Substitutions in a nanobody against a Rhodobacterales virulence factor domain-containing protein

The target was a virulence factor domain-containing protein from Rhodobacterales, possibly a single domain of it: MAQITLVYWRDIPAQIIAGKGRRGVKKPLPERFEQAIDRAAMKIGAKDSDAYLAEWRKVAAGEEPGDDAEAAEAVLARILSDYDTARLRALIANDGWEPPSS

Starting nanobody, numbered sequentially rather than by an antibody scheme: QGQLVESGGGLVQPGGSLRLSCADAGSIDGLILMAWYRQAPGKERELVARISSTGTILYADFVKGRFTISRDNAKSTLYLQMNSLKPEDTAMYYCARLDTSDPKVAVYWGQGTRVTVSA

In silico complex, binder last:
Amino acid sequence: MAQITLVYWRDIPAQIIAGKGRRGVKKPLPERFEQAIDRAAMKIGAKDSDAYLAEWRKVAAGEEPGDDAEAAEAVLARILSDYDTARLRALIANDGWEPPSS
Amino acid sequence: QGQLVESGGGLVQPGGSLRLSCADAGSIDGLILMAWYRQAPGKERELVARISSTGTILYADFVKGRFTISRDNAKSTLYLQMNSLKPEDTAMYYCARLDTSDPKVAVYWGQGTRVTVSA
């Protein structure tokens, strides 16, 4: 079992951390996630560095079977499935936040 | 322990060029954002350019193609090539590193390098 921590900017995921401490496996998400964060943050990042930086957060996401590397890959596969192109576009359009249900 | 050390600032005439460097002793083993910020006297610190570990780049609107950010991950060094410098570019220029493994407490700032653009 590996502990999973997810790193987000607002509601956009950026990185998976599997395992404890500084020796945990750190797995950045594919480039489209960084691009989504940059697009959503452009208004804030261009005006106010402290506001942009304050939106980064770590989220405890439970445990995942396997060693650290195996767990990181399994979590990656789920995130890639959950965050398709349409979901990322919606997050960008709503300034990095999950849109409200209508 | 990583520390950020900026260099390459100086006095230049309008239209001149400078290349800033930032040495970062930290290793790159995750999503690491590197950036150049600047602060003119009496003003707030503002973003100049930002680059991710995968090479995704964001420039502030005032850059207008005059500056180029780059990084050499093998050397752990961040660069800012500044061309067509204007007097309004006069500021302290700071290198920043955000290690998203520990957000908010892992932002490192250098001491800055001064850029002065005057006739």

Every structure and every effect on binding described here came from a computational prediction, and nothing was measured.

The first candidate was T56Y/S101A. In the nanobody's CDR2, T56 grazed target E31, Q35 and D38, while S101 in CDR3 rested against target K26 and made a backbone hydrogen bond to target K58. The pair was inferior by the score to the starting design, which remained the reference. No reliable binding pose emerged, so contacts could not explain the loss.

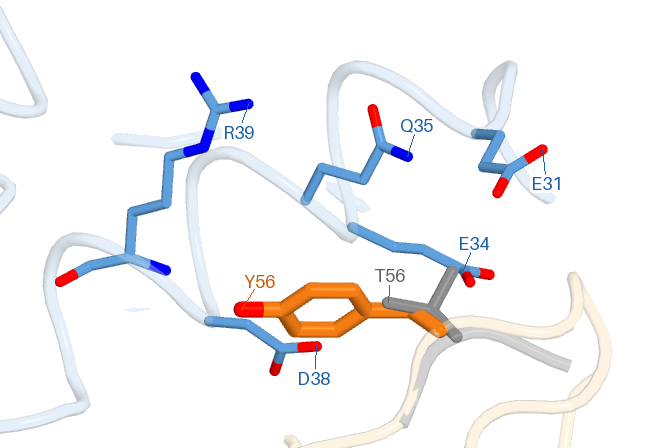
T56Y laid onto the earlier pose near target E31, E34, Q35, D38 and R39, with the old side chain gray, the new one orange and target residues blue. Dashes in these pictures mark polar contacts in a single prediction; only those that persist from model to model count as bonds in the text.

T56Y alone put a large aromatic ring where threonine had skimmed that acidic target helix. This candidate was predicted to bind more weakly, again without a dependable pose. Tyrosine was therefore enough to hurt in this background, and the effect of S101A stayed unknown.

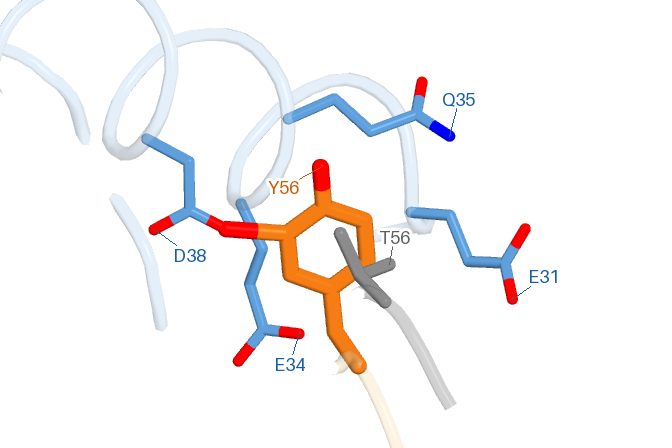
T56Y beside target E31, E34, Q35 and D38.

G30Q/R50W changed a CDR1 glycine that brushed target Q15 and K26, and a CDR2 arginine that formed a salt bridge with target D38 and lay against target Y52. The candidate was inferior by the score and could not be placed with confidence. Losing the charge pair was a plausible cause, though the glycine's flexibility may also have mattered.

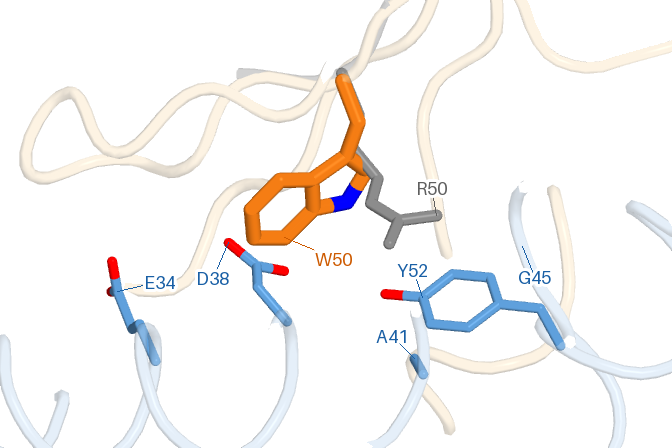
R50W laid onto the earlier pose, near target E34, D38 and Y52.

R50K/S101T kept a positive charge opposite target D38 and added a methyl group to the serine beside target K26 and K58. Predicted binding was weaker, and the pose was uncertain. Lysine may have been a poor stand-in for arginine's flat, hydrogen-bonding guanidinium group, but the two substitutions were not separated.

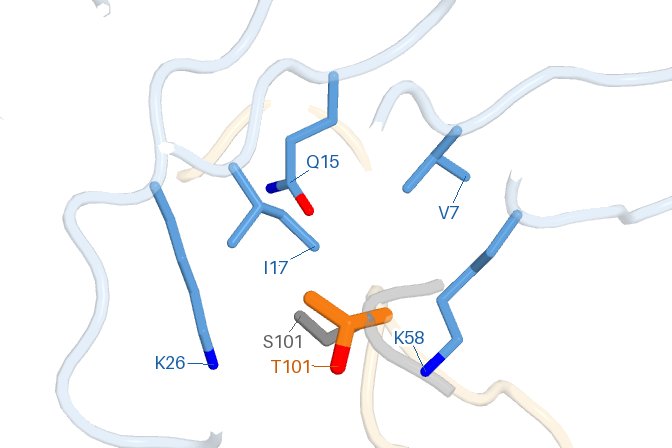
S101T among target V7, Q15, I17, K26 and K58.

P103I replaced a CDR3 proline that sat against target K58. It was predicted to bind more tightly and became the reference. The isoleucine only grazed K58, but the pose shifted. Binder I32 met target W56, binder T54 moved its packing from target E34 to P28, and binder T56 hydrogen-bonded to E34. Binder L47 and L58 lost their contacts with target G45 and M42, respectively. Removing proline's backbone constraint may have let the nanobody settle differently.

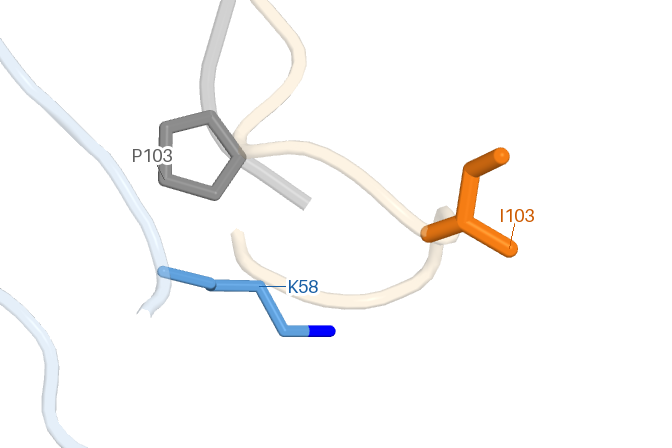
P103I beside target K58, with the old binder laid onto the new pose.

S52N/T56R altered two CDR2 residues at target E34, which S52 touched lightly and T56 held by a hydrogen bond. The candidate was about level by the score and was not kept. Binder N52 hydrogen-bonded to E34, and R56 formed salt bridges with target E31, E34 and D38, but binder T54 lost its hydrogen bond to E34. Competition for that carboxylate may have offset the gains.

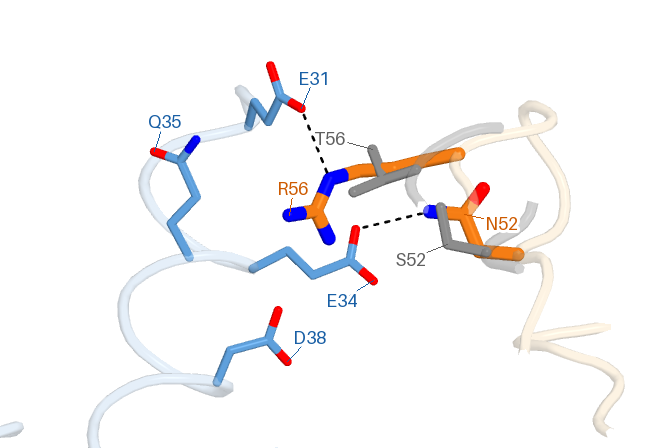
S52N/T56R with target E31, E34, Q35 and D38.

L58V shortened a CDR2 leucine in marginal contact with target D38. It was inferior by the score. The valine made closer contact with D38, and a nonpolar group against a carboxylate may have offered little, but the contacts gave no clear reason for the drop.

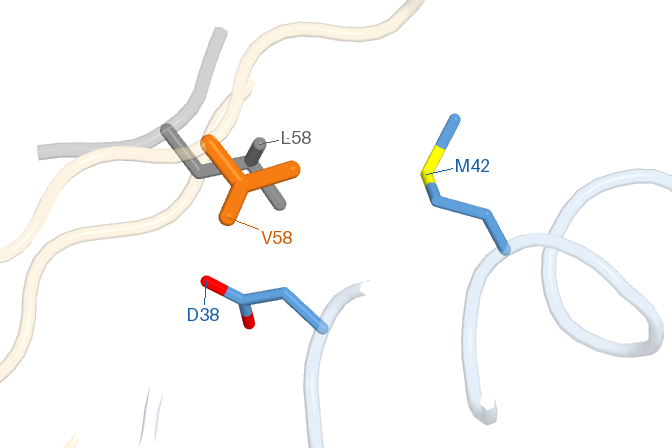
L58V near target D38 and M42.

I32P/D102E changed the CDR1 isoleucine lying on target W56 and a CDR3 aspartate with a backbone hydrogen bond to target K58. The pair was predicted to bind more weakly. Binder E102 kept that bond and added a salt bridge to target R22, and binder G30 and S101 gained contacts with target Q15 and R22, respectively. Binder P32, however, only skimmed Q15 and W56. Poorer cover of the tryptophan, or a stiffer CDR1, may have outweighed the additions.

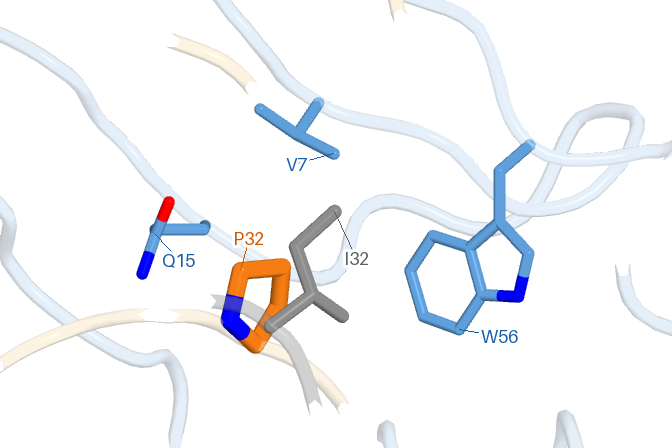
I32P with target V7, Q15 and W56.

V105Y enlarged a CDR3 valine nestled against the target strand at W56, R57 and K58. It was inferior by the score. The tyrosine found no lasting contact and the pose moved. Binder I32, L33 and T54 left target W56, Y52 and P28, respectively, while L33 moved onto W56 and binder L31 and T100 hydrogen-bonded to target Q15. The ring was probably too large for the valine's place.

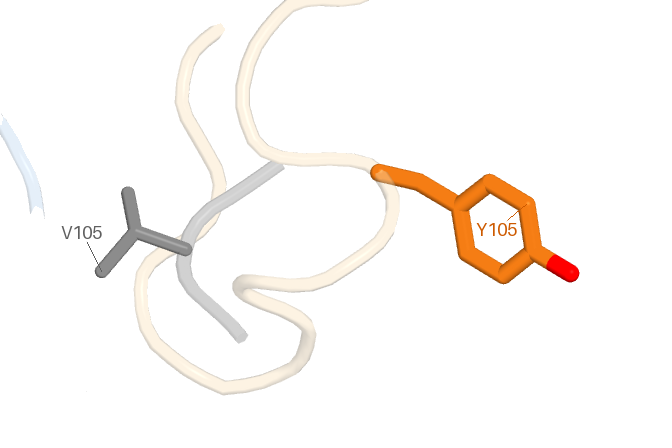
V105Y, with the old binder laid onto the new pose and no target residue close enough to draw.

D29G/L98F involved a CDR1 aspartate at the fringe of target R22, R23 and K26, and a CDR3 leucine resting on target W56. Predicted binding was far weaker, with no trustworthy pose. Phenylalanine may have crowded the tryptophan, or removing an acid near a basic patch may have cost some attraction.

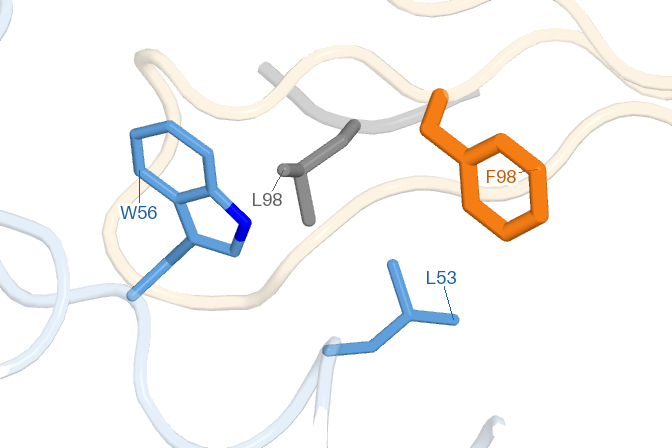
L98F beside target L53 and W56.

T56R/A106T replaced the threonine hydrogen-bonded to target E34 and a CDR3 alanine with no consistent target contact. The candidate was superior by the score, and both substitutions joined P103I in the reference. Binder R56 lay along target E31, E34 and Q35 and formed salt bridges with E31 and D38, while T106 still had no steady partner. A long cation on an acidic helix was the likelier explanation, although an indirect effect of T106 could not be excluded.

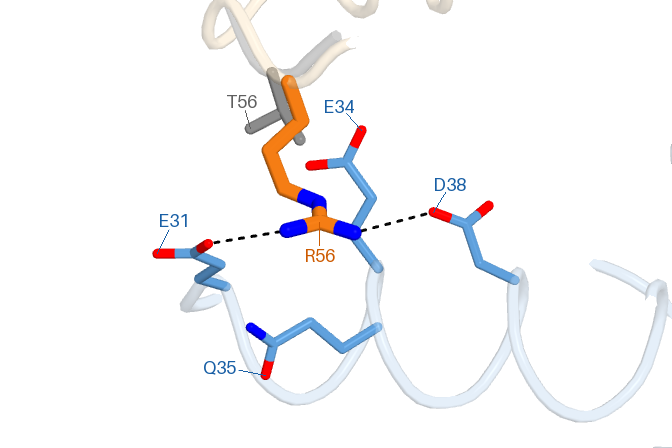
T56R with target E31, E34, Q35 and D38.

R56I/V107A exchanged that salt-bridging arginine for a branched hydrocarbon and trimmed a CDR3 valine that contacted target L53. The result was far inferior by the score, and no pose was well supported. Giving up both charge pairing and hydrophobic contact could account for this, with the share of each unknown.

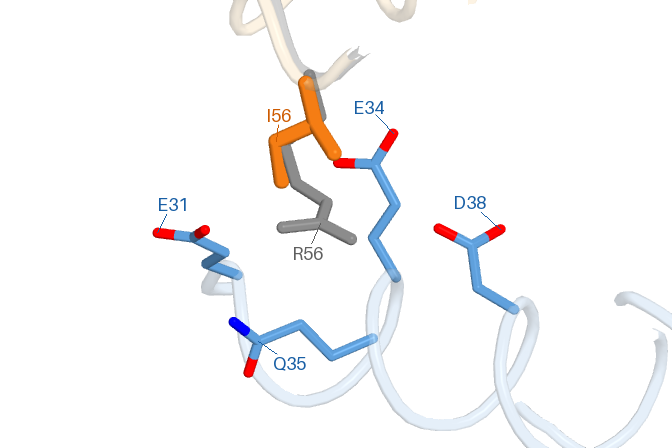
R56I laid onto the earlier pose, near target E31, E34, Q35 and D38.

S52T added a methyl group to a serine that, in this reference, hydrogen-bonded to target E34. It was predicted to bind more weakly. The threonine scarcely reached E34. Binder L47 also lost a backbone hydrogen bond with target D48, and binder L58 left target K47. The branch probably kept the hydroxyl from lining up with the carboxylate.

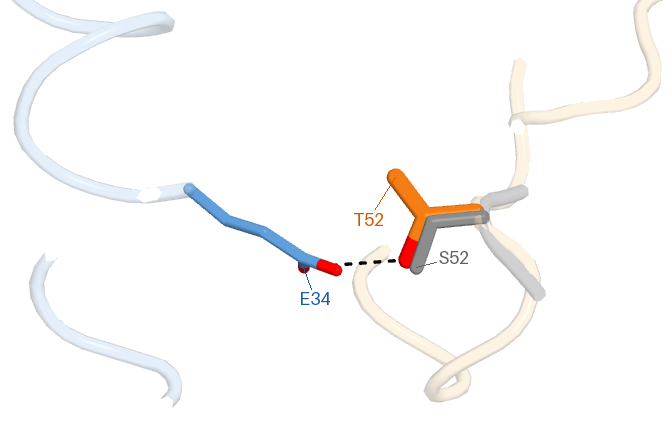
S52T beside target E34.

R56Y/L58V replaced the arginine paired with target E31 and D38, along with the leucine that now leaned on target K47. It was predicted to bind more tightly and became the reference. Binder Y56 lay across target E31, E34 and Q35 without the salt bridges, and V58 only brushed target D38. The ring may have suited the methylene stretches of those polar side chains. Each substitution had a counterpart that lost earlier, T56Y and L58V alone, so their value apparently depended on each other or on the intervening changes.

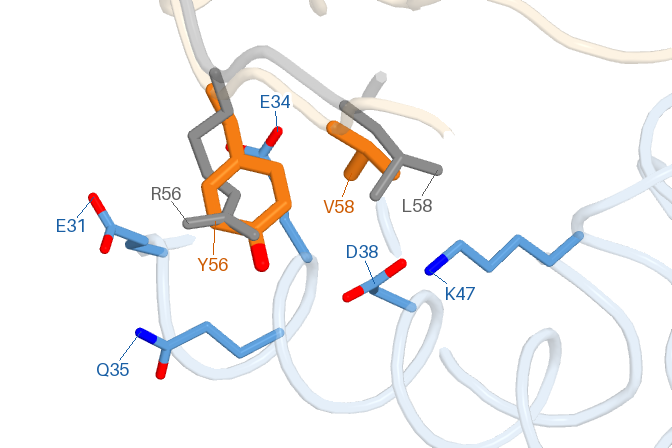
R56Y/L58V with target E31, E34, Q35, D38 and K47.

Y56G removed the side chain covering target E31, E34 and Q35. It was inferior by the score. Glycine kept only a faint contact with E34, and binder framework residues Y37 and W109 left target D50, although binder R50 gained a hydrogen bond to target Y52. This single substitution suggested that the ring helped seat the nanobody in this background.

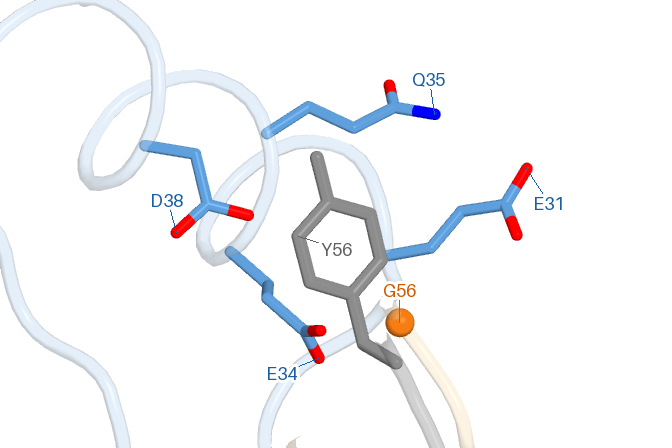
Y56G near target E31, E34, Q35 and D38.

D29G/Y56R removed the aspartate bordering target R22 and K26 and returned arginine to the tyrosine's place on the helix. Predicted binding was weaker. Binder R56 regained salt bridges with target E31 and D38, and G29 grazed target K26. Binder R50 again hydrogen-bonded to target Y52, while binder Y37 and W109 parted from target D50. Charge pairs apparently guaranteed no advantage, though D29G may have contributed to the loss.

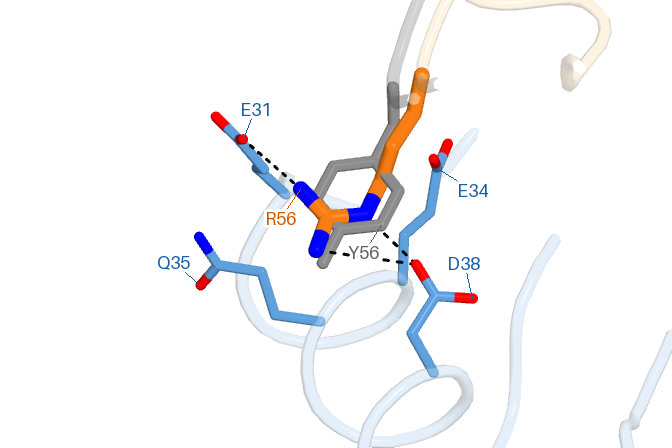
Y56R with target E31, E34, Q35 and D38.

R50A/Y56V cut back both the arginine engaging target D38 and Y52 and the tyrosine spanning target E31, E34 and Q35. The candidate was predicted to bind far more weakly and had no reliable placement. CDR2 had probably lost much of its hold on the helix, but neither substitution could be blamed alone.

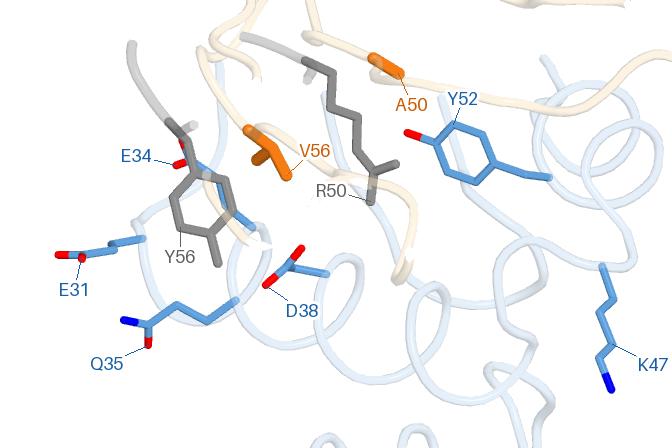
R50A/Y56V with target E31, E34, Q35, D38, K47 and Y52.

Y56L/V58T made the same tyrosine aliphatic and gave a hydroxyl to the valine at the edge of target D38. It was inferior by the score. Binder T58 hydrogen-bonded to D38 and touched target M42, and binder T54 settled against target E34. However, L56 covered only target E34 and Q35, binder V105 left target K58, and binder Y37 and W109 left target D50. The local gains may have come at the expense of the wider fit.

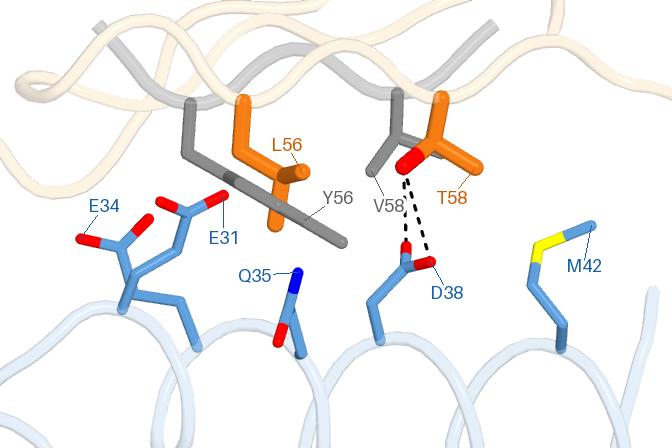
Y56L/V58T with target E31, E34, Q35, D38 and M42.

T54R lengthened a CDR2 threonine that rested on target P28 and hydrogen-bonded to target E34. It was predicted to bind more weakly. The arginine stayed against P28 but bonded to the backbone of target L29 instead, and binder Y37 and W109 lost target D50. A short hydroxyl side chain seemed better placed to serve E34.

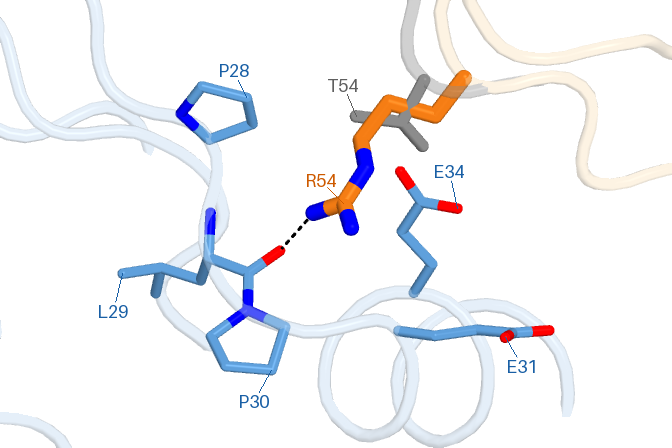
T54R with target P28, L29, P30, E31 and E34.

The best design overall was the R56Y/L58V candidate, which carried T56Y/L58V/P103I/A106T relative to the start. It was far superior to the start by the score, and its interface was predicted with moderate confidence.

Its sequence was: QGQLVESGGGLVQPGGSLRLSCADAGSIDGLILMAWYRQAPGKERELVARISSTGYIVYADFVKGRFTISRDNAKSTLYLQMNSLKPEDTAMYYCARLDTSDIKVTVYWGQGTRVTVSA

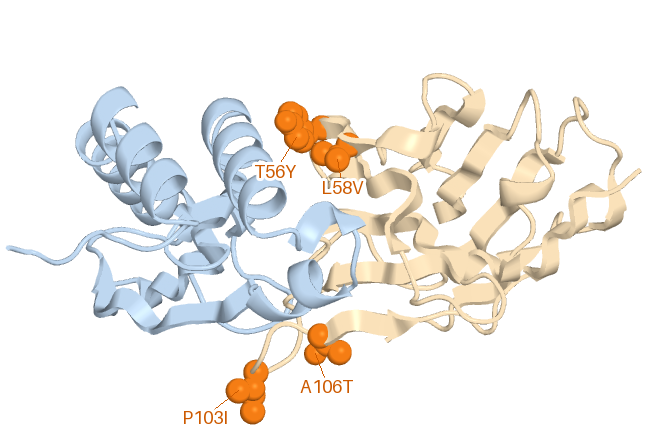
The whole final complex, with the target pale blue, the binder pale orange and the side chains that differ from the start as orange spheres.

Against the target's acidic helix, the predictions favored a CDR2 with arginine at 50 to pair with target D38, and small hydroxyl residues, S52 and T54, to hydrogen-bond with target E34. Binder position 56 did best with a large side chain lying along the helix. Tyrosine was preferred there in the company of V58, I103 and T106, but not in the starting background.

Around target Y52, L53 and W56, the favored design used aliphatic side chains at binder I32, L33, L98, V105 and V107, with isoleucine preferred to proline at 103. Binder T100 and D102 added backbone hydrogen bonds to target K58. The framework took part too, with Y37 and W109 against target D50 and L53, and R45 and D61 forming salt bridges with target D50 and K47, respectively.

The predictions argued against extra bulk at binder 52, 54 and 105, and against stripping the side chain from 56. Replacing binder R50, I32, L98 or V107 also looked unfavorable, though each was tested only alongside another substitution. New salt bridges and hydrogen bonds often failed to improve predicted binding when existing packing was lost along the way.